The surface to be covered on mitochondrial thioredoxin is a patchwork of helices and loops. It takes in a helical stretch near the N-terminus, the segment around the tryptophan and first cysteine of the WCGPC motif, and a later helix whose nonpolar residues lie beside acidic ones.

The target sequence is: MAQRLLLRRFLTSVIPRKPPQGGWTSLTSRTLQTPKYNPGGLTGTPSPARTLHTTRVCSTTFNVQDGPDFQDRVVNSETPVVVDFHAQWCGPCKILGPRLEKMVAKQHGKVVMAKVDIDDHTDLAIEYEVSAVPTVLAIKNGDVVDKFVGIKDEDQLEAFLKKLIG

The starting design, a 63-residue minibinder with two helices joined by a loop, is: SNDEEEIAMLAEIIDMLLRMIIRLGYMMEFEGMDTEALRRLKARLVRRFDYYRRRLAEVKARQ

In silico complex, binder last:
């Protein structure tokens, strides 16, 4: 009886839901209201402004978009990268993620944080042999130099980052 | 070609299996679902995952 409930919860938790973007299709192509209304031929789009001026390019934390993005911003990074493998359903990830992001920000650009959703990027999880969440990898010069699974407190994260930075 | 279709199918199976393994491990550790039945299921999924990864490597090596 109890095992049937557990199996049902497991199966329902791995079956893909309908896309949460119901109605979001209008945002993907024509929600910018026309392809030609751009306000000045900007390539950097300073009009969206604060968001781009405080952009992910300048920030110490970013979400990985795809394989090439990971290659460019993690593997080929000249700065050490901590990679946070997480999932939406992972409670401890919601504690670790913000904590690690805070600790990374304190390093003043000496390390950056890449966030990887394992449900969106399972190929990366396979490649780096990630079999649990949360998992954090430390990558330096394209090589995995350290790894941990589960949550860490701030002192443990500080030690982890200081070891990575050198 | 048949190899390209097989590679795509194997990749989808491996993807699904890893997601199931990760989710099941989380349920066992953090949601109080650590039972012998689920441990056996997880072990079976891991063996299938390893099998299909080897199959994919073999098919890719033929190219």
């Amino acid at each position: 009886m109890a095992q049937r409930l557990l199996l049902r919860r497991f199966l329902t938790s791995v079956i893909p839901r309908k896309p949460p973007q119901g109605g979001w299709t209008s945002l993907t192509s024509r929600t910018l209201q026309t392809p030609k209304y751009n306000p000045g031929g900007l390539t950097g789009t300073p009009s969206p402004a604060r968001t781009l001026h405080t952009t992910r390019v300048c920030s110490t934390t970013f979400n990985v978009q795809d394989g090439p993005d990971f290659q460019d911003r993690v593997v080929n990074s000249e700065t050490p990268v901590v990679v946070d493998f997480h999932a939406q359903w992972c409670g401890p990830c919601k504690i670790l993620g913000p904590r690690l992001e805070k600790m990374v920000a304190k390093q003043h650009g000496k390390v950056v944080m890449a966030k990887v959703d394992i449900d969106d990027h399972t190929d990366l999880a396979i490649e780096y042999e990630v079999s649990a969440v949360p998992t954090v990898l430390a990558i330096k010069n394209g090589d995995v130099v350290d790894k941990f699974v589960g949550i860490k407190d701030e002192d443990q994260l500080e030690a982890f980052l200081k070891k990575l930075i050198g | 070609s048949n190899d390209e279709e097989e590679i795509a199918m194997l990749a989808e199976i491996i993807d699904m299996l890893l997601r199931m393994i990760i989710r099941l491990g989380y349920m066992m550790e953090f949601e109080g679902m650590d039972t012998e039945a689920l441990r056996r299921l997880k072990a079976r999924l891991v063996r299938r995952f390893d099998y299909y990864r080897r199959r994919l490597a073999e098919v890719k090596a033929r190219q």

All structures and binding outcomes here come from prediction, and none has been measured. Each step makes a substitution in the best design so far and is judged against that design. At the outset, the binder has no reliably predicted position on the target.

Step 1 is R23L, in the binder's first helix, and the predicted effect is negative. A long, positively charged side chain gives way to a shorter nonpolar one. Neither version can be placed reliably on the target, so there are no contacts to explain the result. R23 stays.

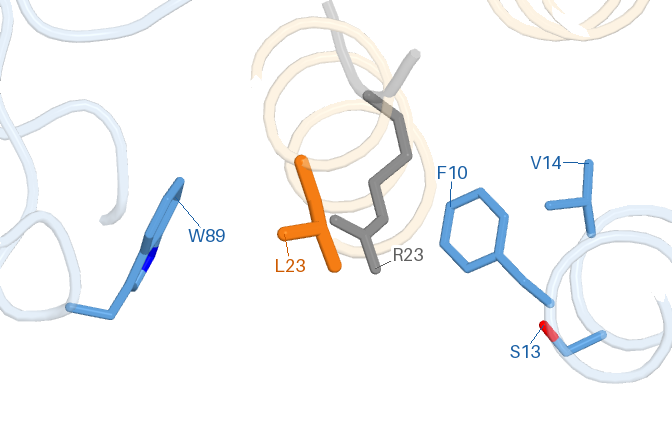
R23L is shown with the old side chain in gray, the new one in orange, and target residues F10, S13, V14 and W89 in blue. Dashes in these pictures mark polar contacts in a single prediction; the text follows the consensus of the predictions, so the two can differ.

Step 2, E31A in the binder's loop, is predicted to be harmful. The substitution removes a negative charge and most of the side chain. The binder's placement is uncertain both before and after, which leaves the cause open, and E31 is kept.

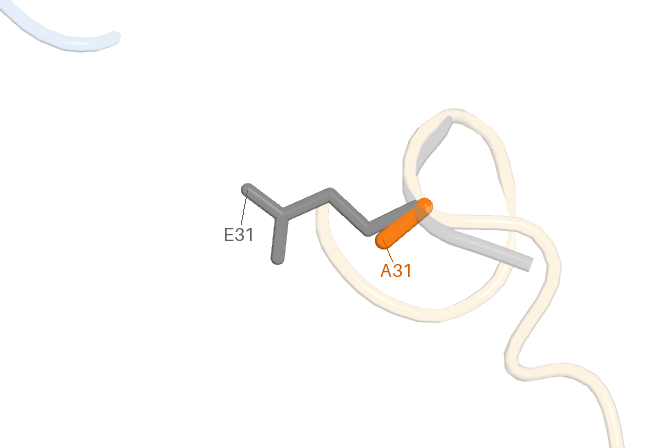
E31A is shown with the old binder laid onto the new pose, and no target residue near enough to draw.

Step 3 makes I22L in the first helix, and the variant is expected to be a weaker binder. Leucine is the same size as isoleucine but branches one carbon farther from the backbone. Without a dependable model of either complex, that difference cannot be tied to a contact. I22 remains.

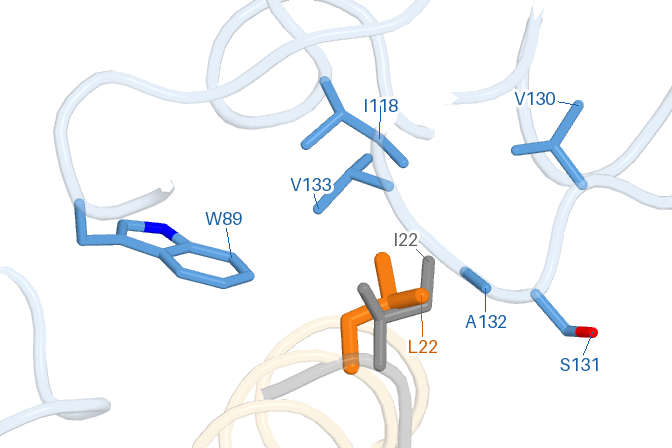
I22L is shown among target residues W89, I118, V130, S131, A132 and V133.

Step 4 is L38S, in the second helix, and its predicted effect is strongly positive. The binder now takes up a well-defined position on the target, although S38 itself only grazes target L7. So slight a contact hardly explains the gain. One possibility is that the bulkier leucine obstructs the approach to the target's N-terminal helix, while serine leaves room. L38S is carried forward.

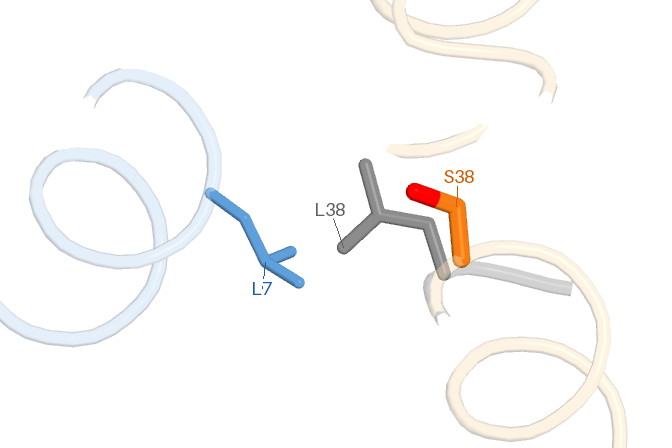
L38S is shown beside target L7, with the old binder laid onto the new pose.

Step 5, L18F in the first helix, is predicted to be very helpful. The leucine rests against target T122, A125 and I126, and phenylalanine keeps these neighbours while also reaching target V130. Elsewhere, binder R19 forms a salt bridge with target D119, binder I14 leaves target I126, and binder I22 leaves target A132 and V133. The broad ring probably covers this largely nonpolar patch more fully than leucine can. The best design so far becomes L38S+L18F.

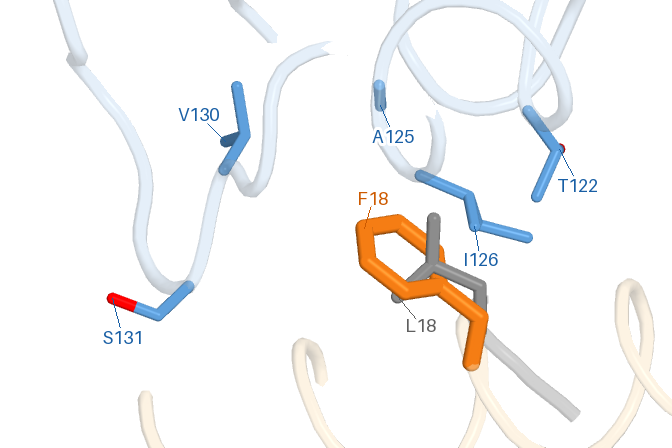
L18F is shown against target residues T122, A125, I126, V130 and S131.

Step 6 puts K42Y in the second helix, and the predicted effect is neutral. Neither lysine nor tyrosine holds a lasting contact with the target. The binder does shift: its D15 hydrogen-bonds to target T122 and its R19 to the backbone of target D119, while its F18 loses target V130. These changes may offset one another. K42 is retained.

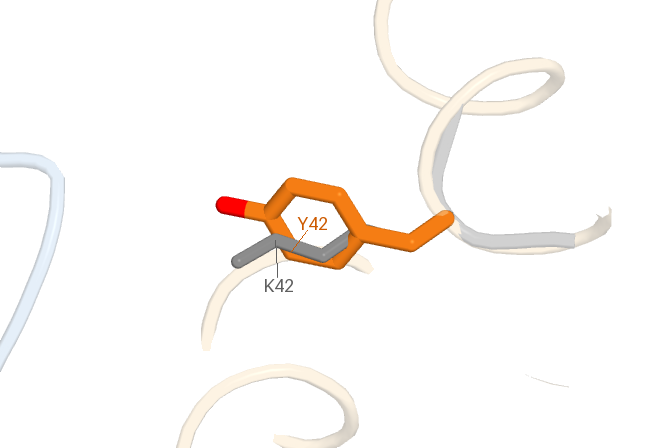
K42Y is shown with the old binder laid onto the new pose, and no target residue within drawing range.

Step 7, R53M in the second helix, is predicted to be harmless but brings no gain. Arginine lies against target I126, whereas methionine only brushes it. The binder moves, parting its R23 from target V14 and its L24 and M27 from target F10. The contacts do not explain why these losses leave the outcome about the same. The substitution is not adopted.

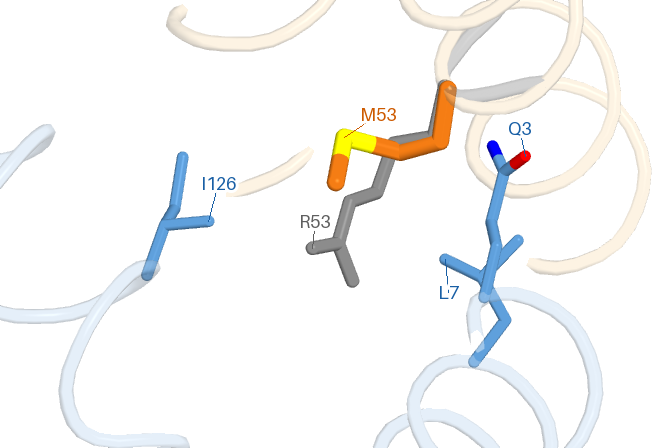
R53M is shown near target Q3, L7 and I126, with the old binder laid onto the new pose.

Step 8 is Y26I, in the first helix, and the result is expected to be a much weaker binder. The tyrosine sits against target W89, C90 and P92 and hydrogen-bonds to the backbone of target G91. With isoleucine, the complex can no longer be modelled reliably. Isoleucine has neither a flat ring nor a hydroxyl, which suggests that one or both help anchor the binder here. Y26 stays.

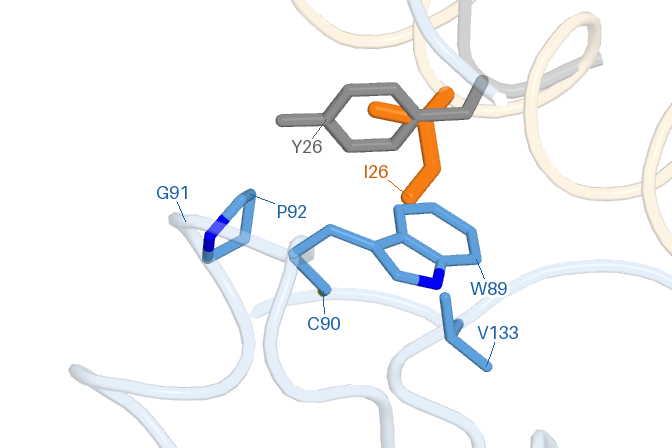
Y26I is shown with target residues W89, C90, G91, P92 and V133.

In step 9, F18I has a strongly negative predicted effect. Isoleucine still meets target T122 and I126 but loses target A125 and V130. New hydrogen bonds from binder D15 to target T122 and from binder R19 to the backbone of target D119 do not make up the difference, nor does a contact between binder I22 and target V133. Like the original leucine, isoleucine seems too small to span the patch. F18 is kept.

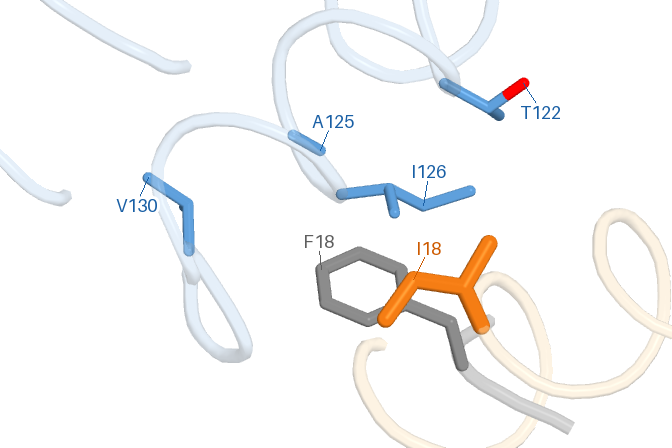
F18I is shown against target residues T122, A125, I126 and V130.

Step 10 tries I22L again, now on L38S+L18F, and it is predicted to be harmful. Leucine keeps isoleucine's contacts with target W89, I118 and S131 and adds target A132. Binder D15 gains a hydrogen bond to target T122, but binder F18 loses target V130, and the salt bridge from binder R19 to target D119 breaks. The altered branching may buy a local contact at the cost of the neighbours' fit. I22 stays in place.

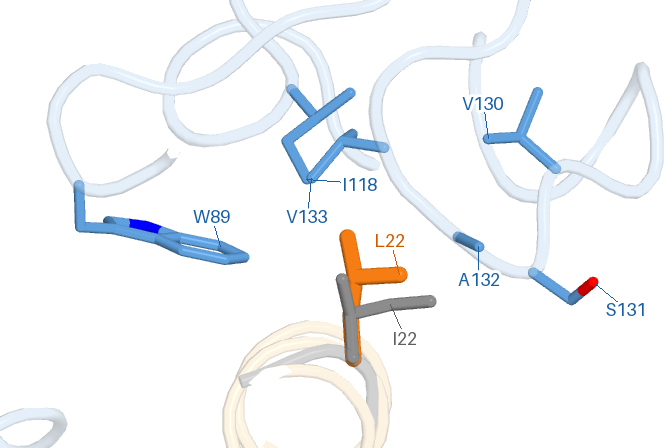
I22L is shown surrounded by target W89, I118 and the stretch from V130 to V133.

Step 11, F49N in the second helix, is predicted to be very harmful. The phenylalanine leans on target I126, while the small, polar asparagine has no persistent partner on the target. Binder I21 picks up target S131, and binder I22 picks up target V130 and A132. However, binder D15 loses target T122, binder F18 loses target V130, and binder Y26 loses its hydrogen bond to target G91. The ring on the second helix thus appears to help seat the first, and F49 is retained.

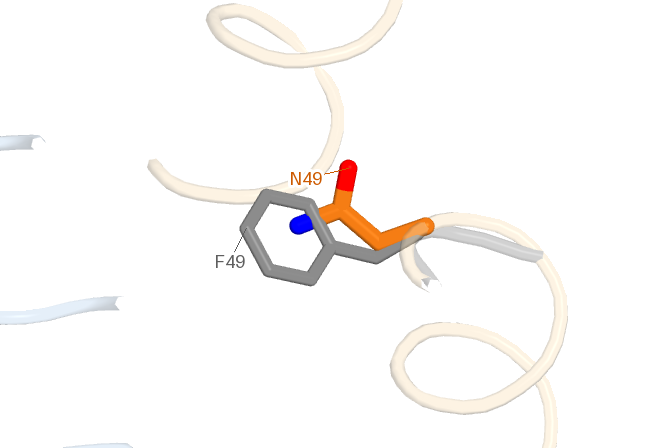
F49N is shown with the old binder laid onto the new pose, and no target residue close enough to appear.

Step 12 makes F18R, and the predicted effect is strongly negative. Where phenylalanine covers target T122, A125, I126 and V130, the arginine variant has no trustworthy placement at all. Arginine is large, but burying its charge against mostly nonpolar side chains is likely to be costly, so size alone does not seem sufficient. F18 remains.

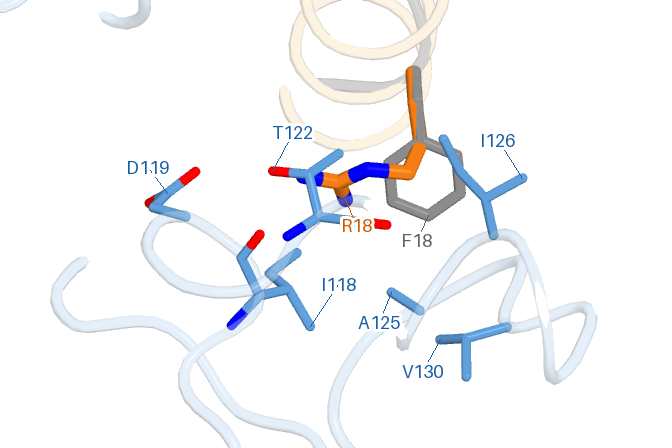
F18R is shown laid onto the earlier design's pose, near target I118, D119, T122, A125, I126 and V130.

With I22V in step 13, the design is expected to be a weaker binder. Valine touches the same target residues as isoleucine, W89, I118 and S131, so the contacts alone do not explain the drop. Being one carbon smaller, it may fill the space less snugly. The substitution is set aside.

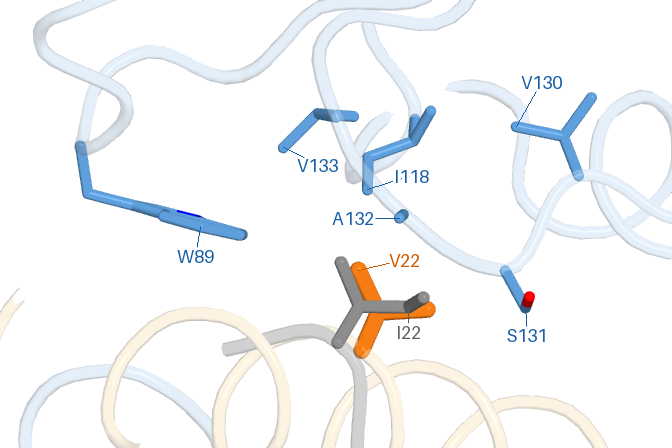
I22V is shown among target residues W89, I118, V130, S131, A132 and V133.

Step 14, D15R in the first helix, is predicted to be very helpful. Aspartate contacts only target T122, whereas arginine also extends to target D123 and forms a salt bridge with it. Binder R19 meanwhile trades its salt bridge with target D119 for a hydrogen bond to target T122. Reversing the charge plausibly turns repulsion from this acidic stretch into attraction. The best design so far is now L38S+L18F+D15R.

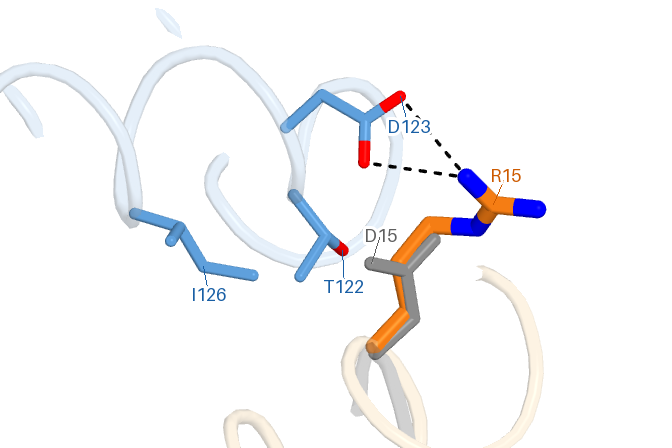
D15R is shown beside target residues T122, D123 and I126.

Step 15 is I22M, and its predicted effect is neutral. Methionine keeps the contacts with target W89, I118 and S131 and adds target V130 and A132. Its flexible, unbranched chain may adapt to a space that leucine fits awkwardly and valine underfills, though the extra contacts bring no clear benefit. I22 is kept.

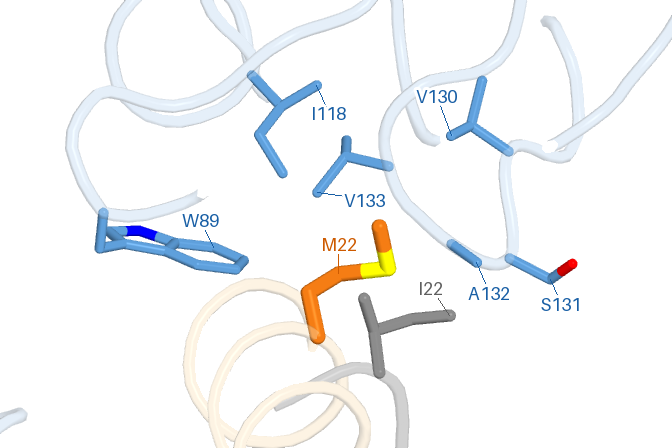
I22M is shown with target W89, I118 and residues V130 through V133.

Step 16, R15L, is predicted to be harmful. Leucine stays against target T122 and touches target W24, but it gives up both the contact and the salt bridge with target D123. This suggests that arginine contributes through its own charge and reach, beyond simply replacing an aspartate. R15 stays.

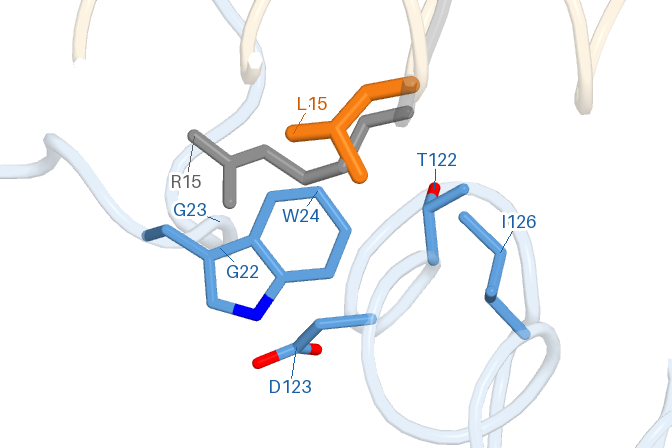
R15L is shown with target residues G22, G23, W24, T122, D123 and I126.

The best design overall is L38S+L18F+D15R. It is expected to be a much stronger binder than the start, and its interface is modelled with confidence.

Its sequence is: SNDEEEIAMLAEIIRMLFRMIIRLGYMMEFEGMDTEASRRLKARLVRRFDYYRRRLAEVKARQ

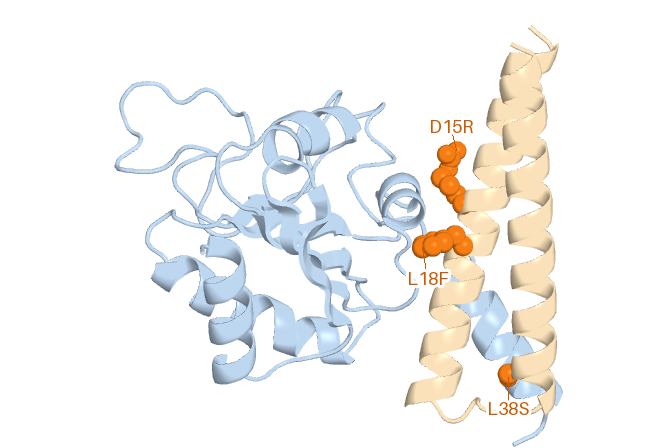
The whole complex is shown with the target in pale blue, the binder in pale orange, and the side chains from L38S+L18F+D15R as orange spheres.

Against this target, the predictions favor a binder whose first helix carries most of the interface, with aromatic side chains at its key points. Binder position 18 does best with phenylalanine across target T122, A125, I126 and V130, and position 26 with tyrosine against target W89 to P92. Between them, position 22 suits isoleucine or methionine beside target W89, I118 and S131. Position 15 favors arginine, which can pair with target D123. On the second helix, the predictions favor phenylalanine at position 49 against target I126, and a small serine over leucine at position 38 near target L7. Binder M20, L24, M27 and L45 also gather around target F10 in the model, though no step tests them.

The substitutions to avoid are those that swap the binder's rings at 18, 26 or 49 for smaller or charged side chains, put leucine or valine at 22, or leave aspartate or leucine at 15. Touching more target residues is not enough by itself: the predictions favor side chains that match the local shape and charge while leaving their neighbours well seated.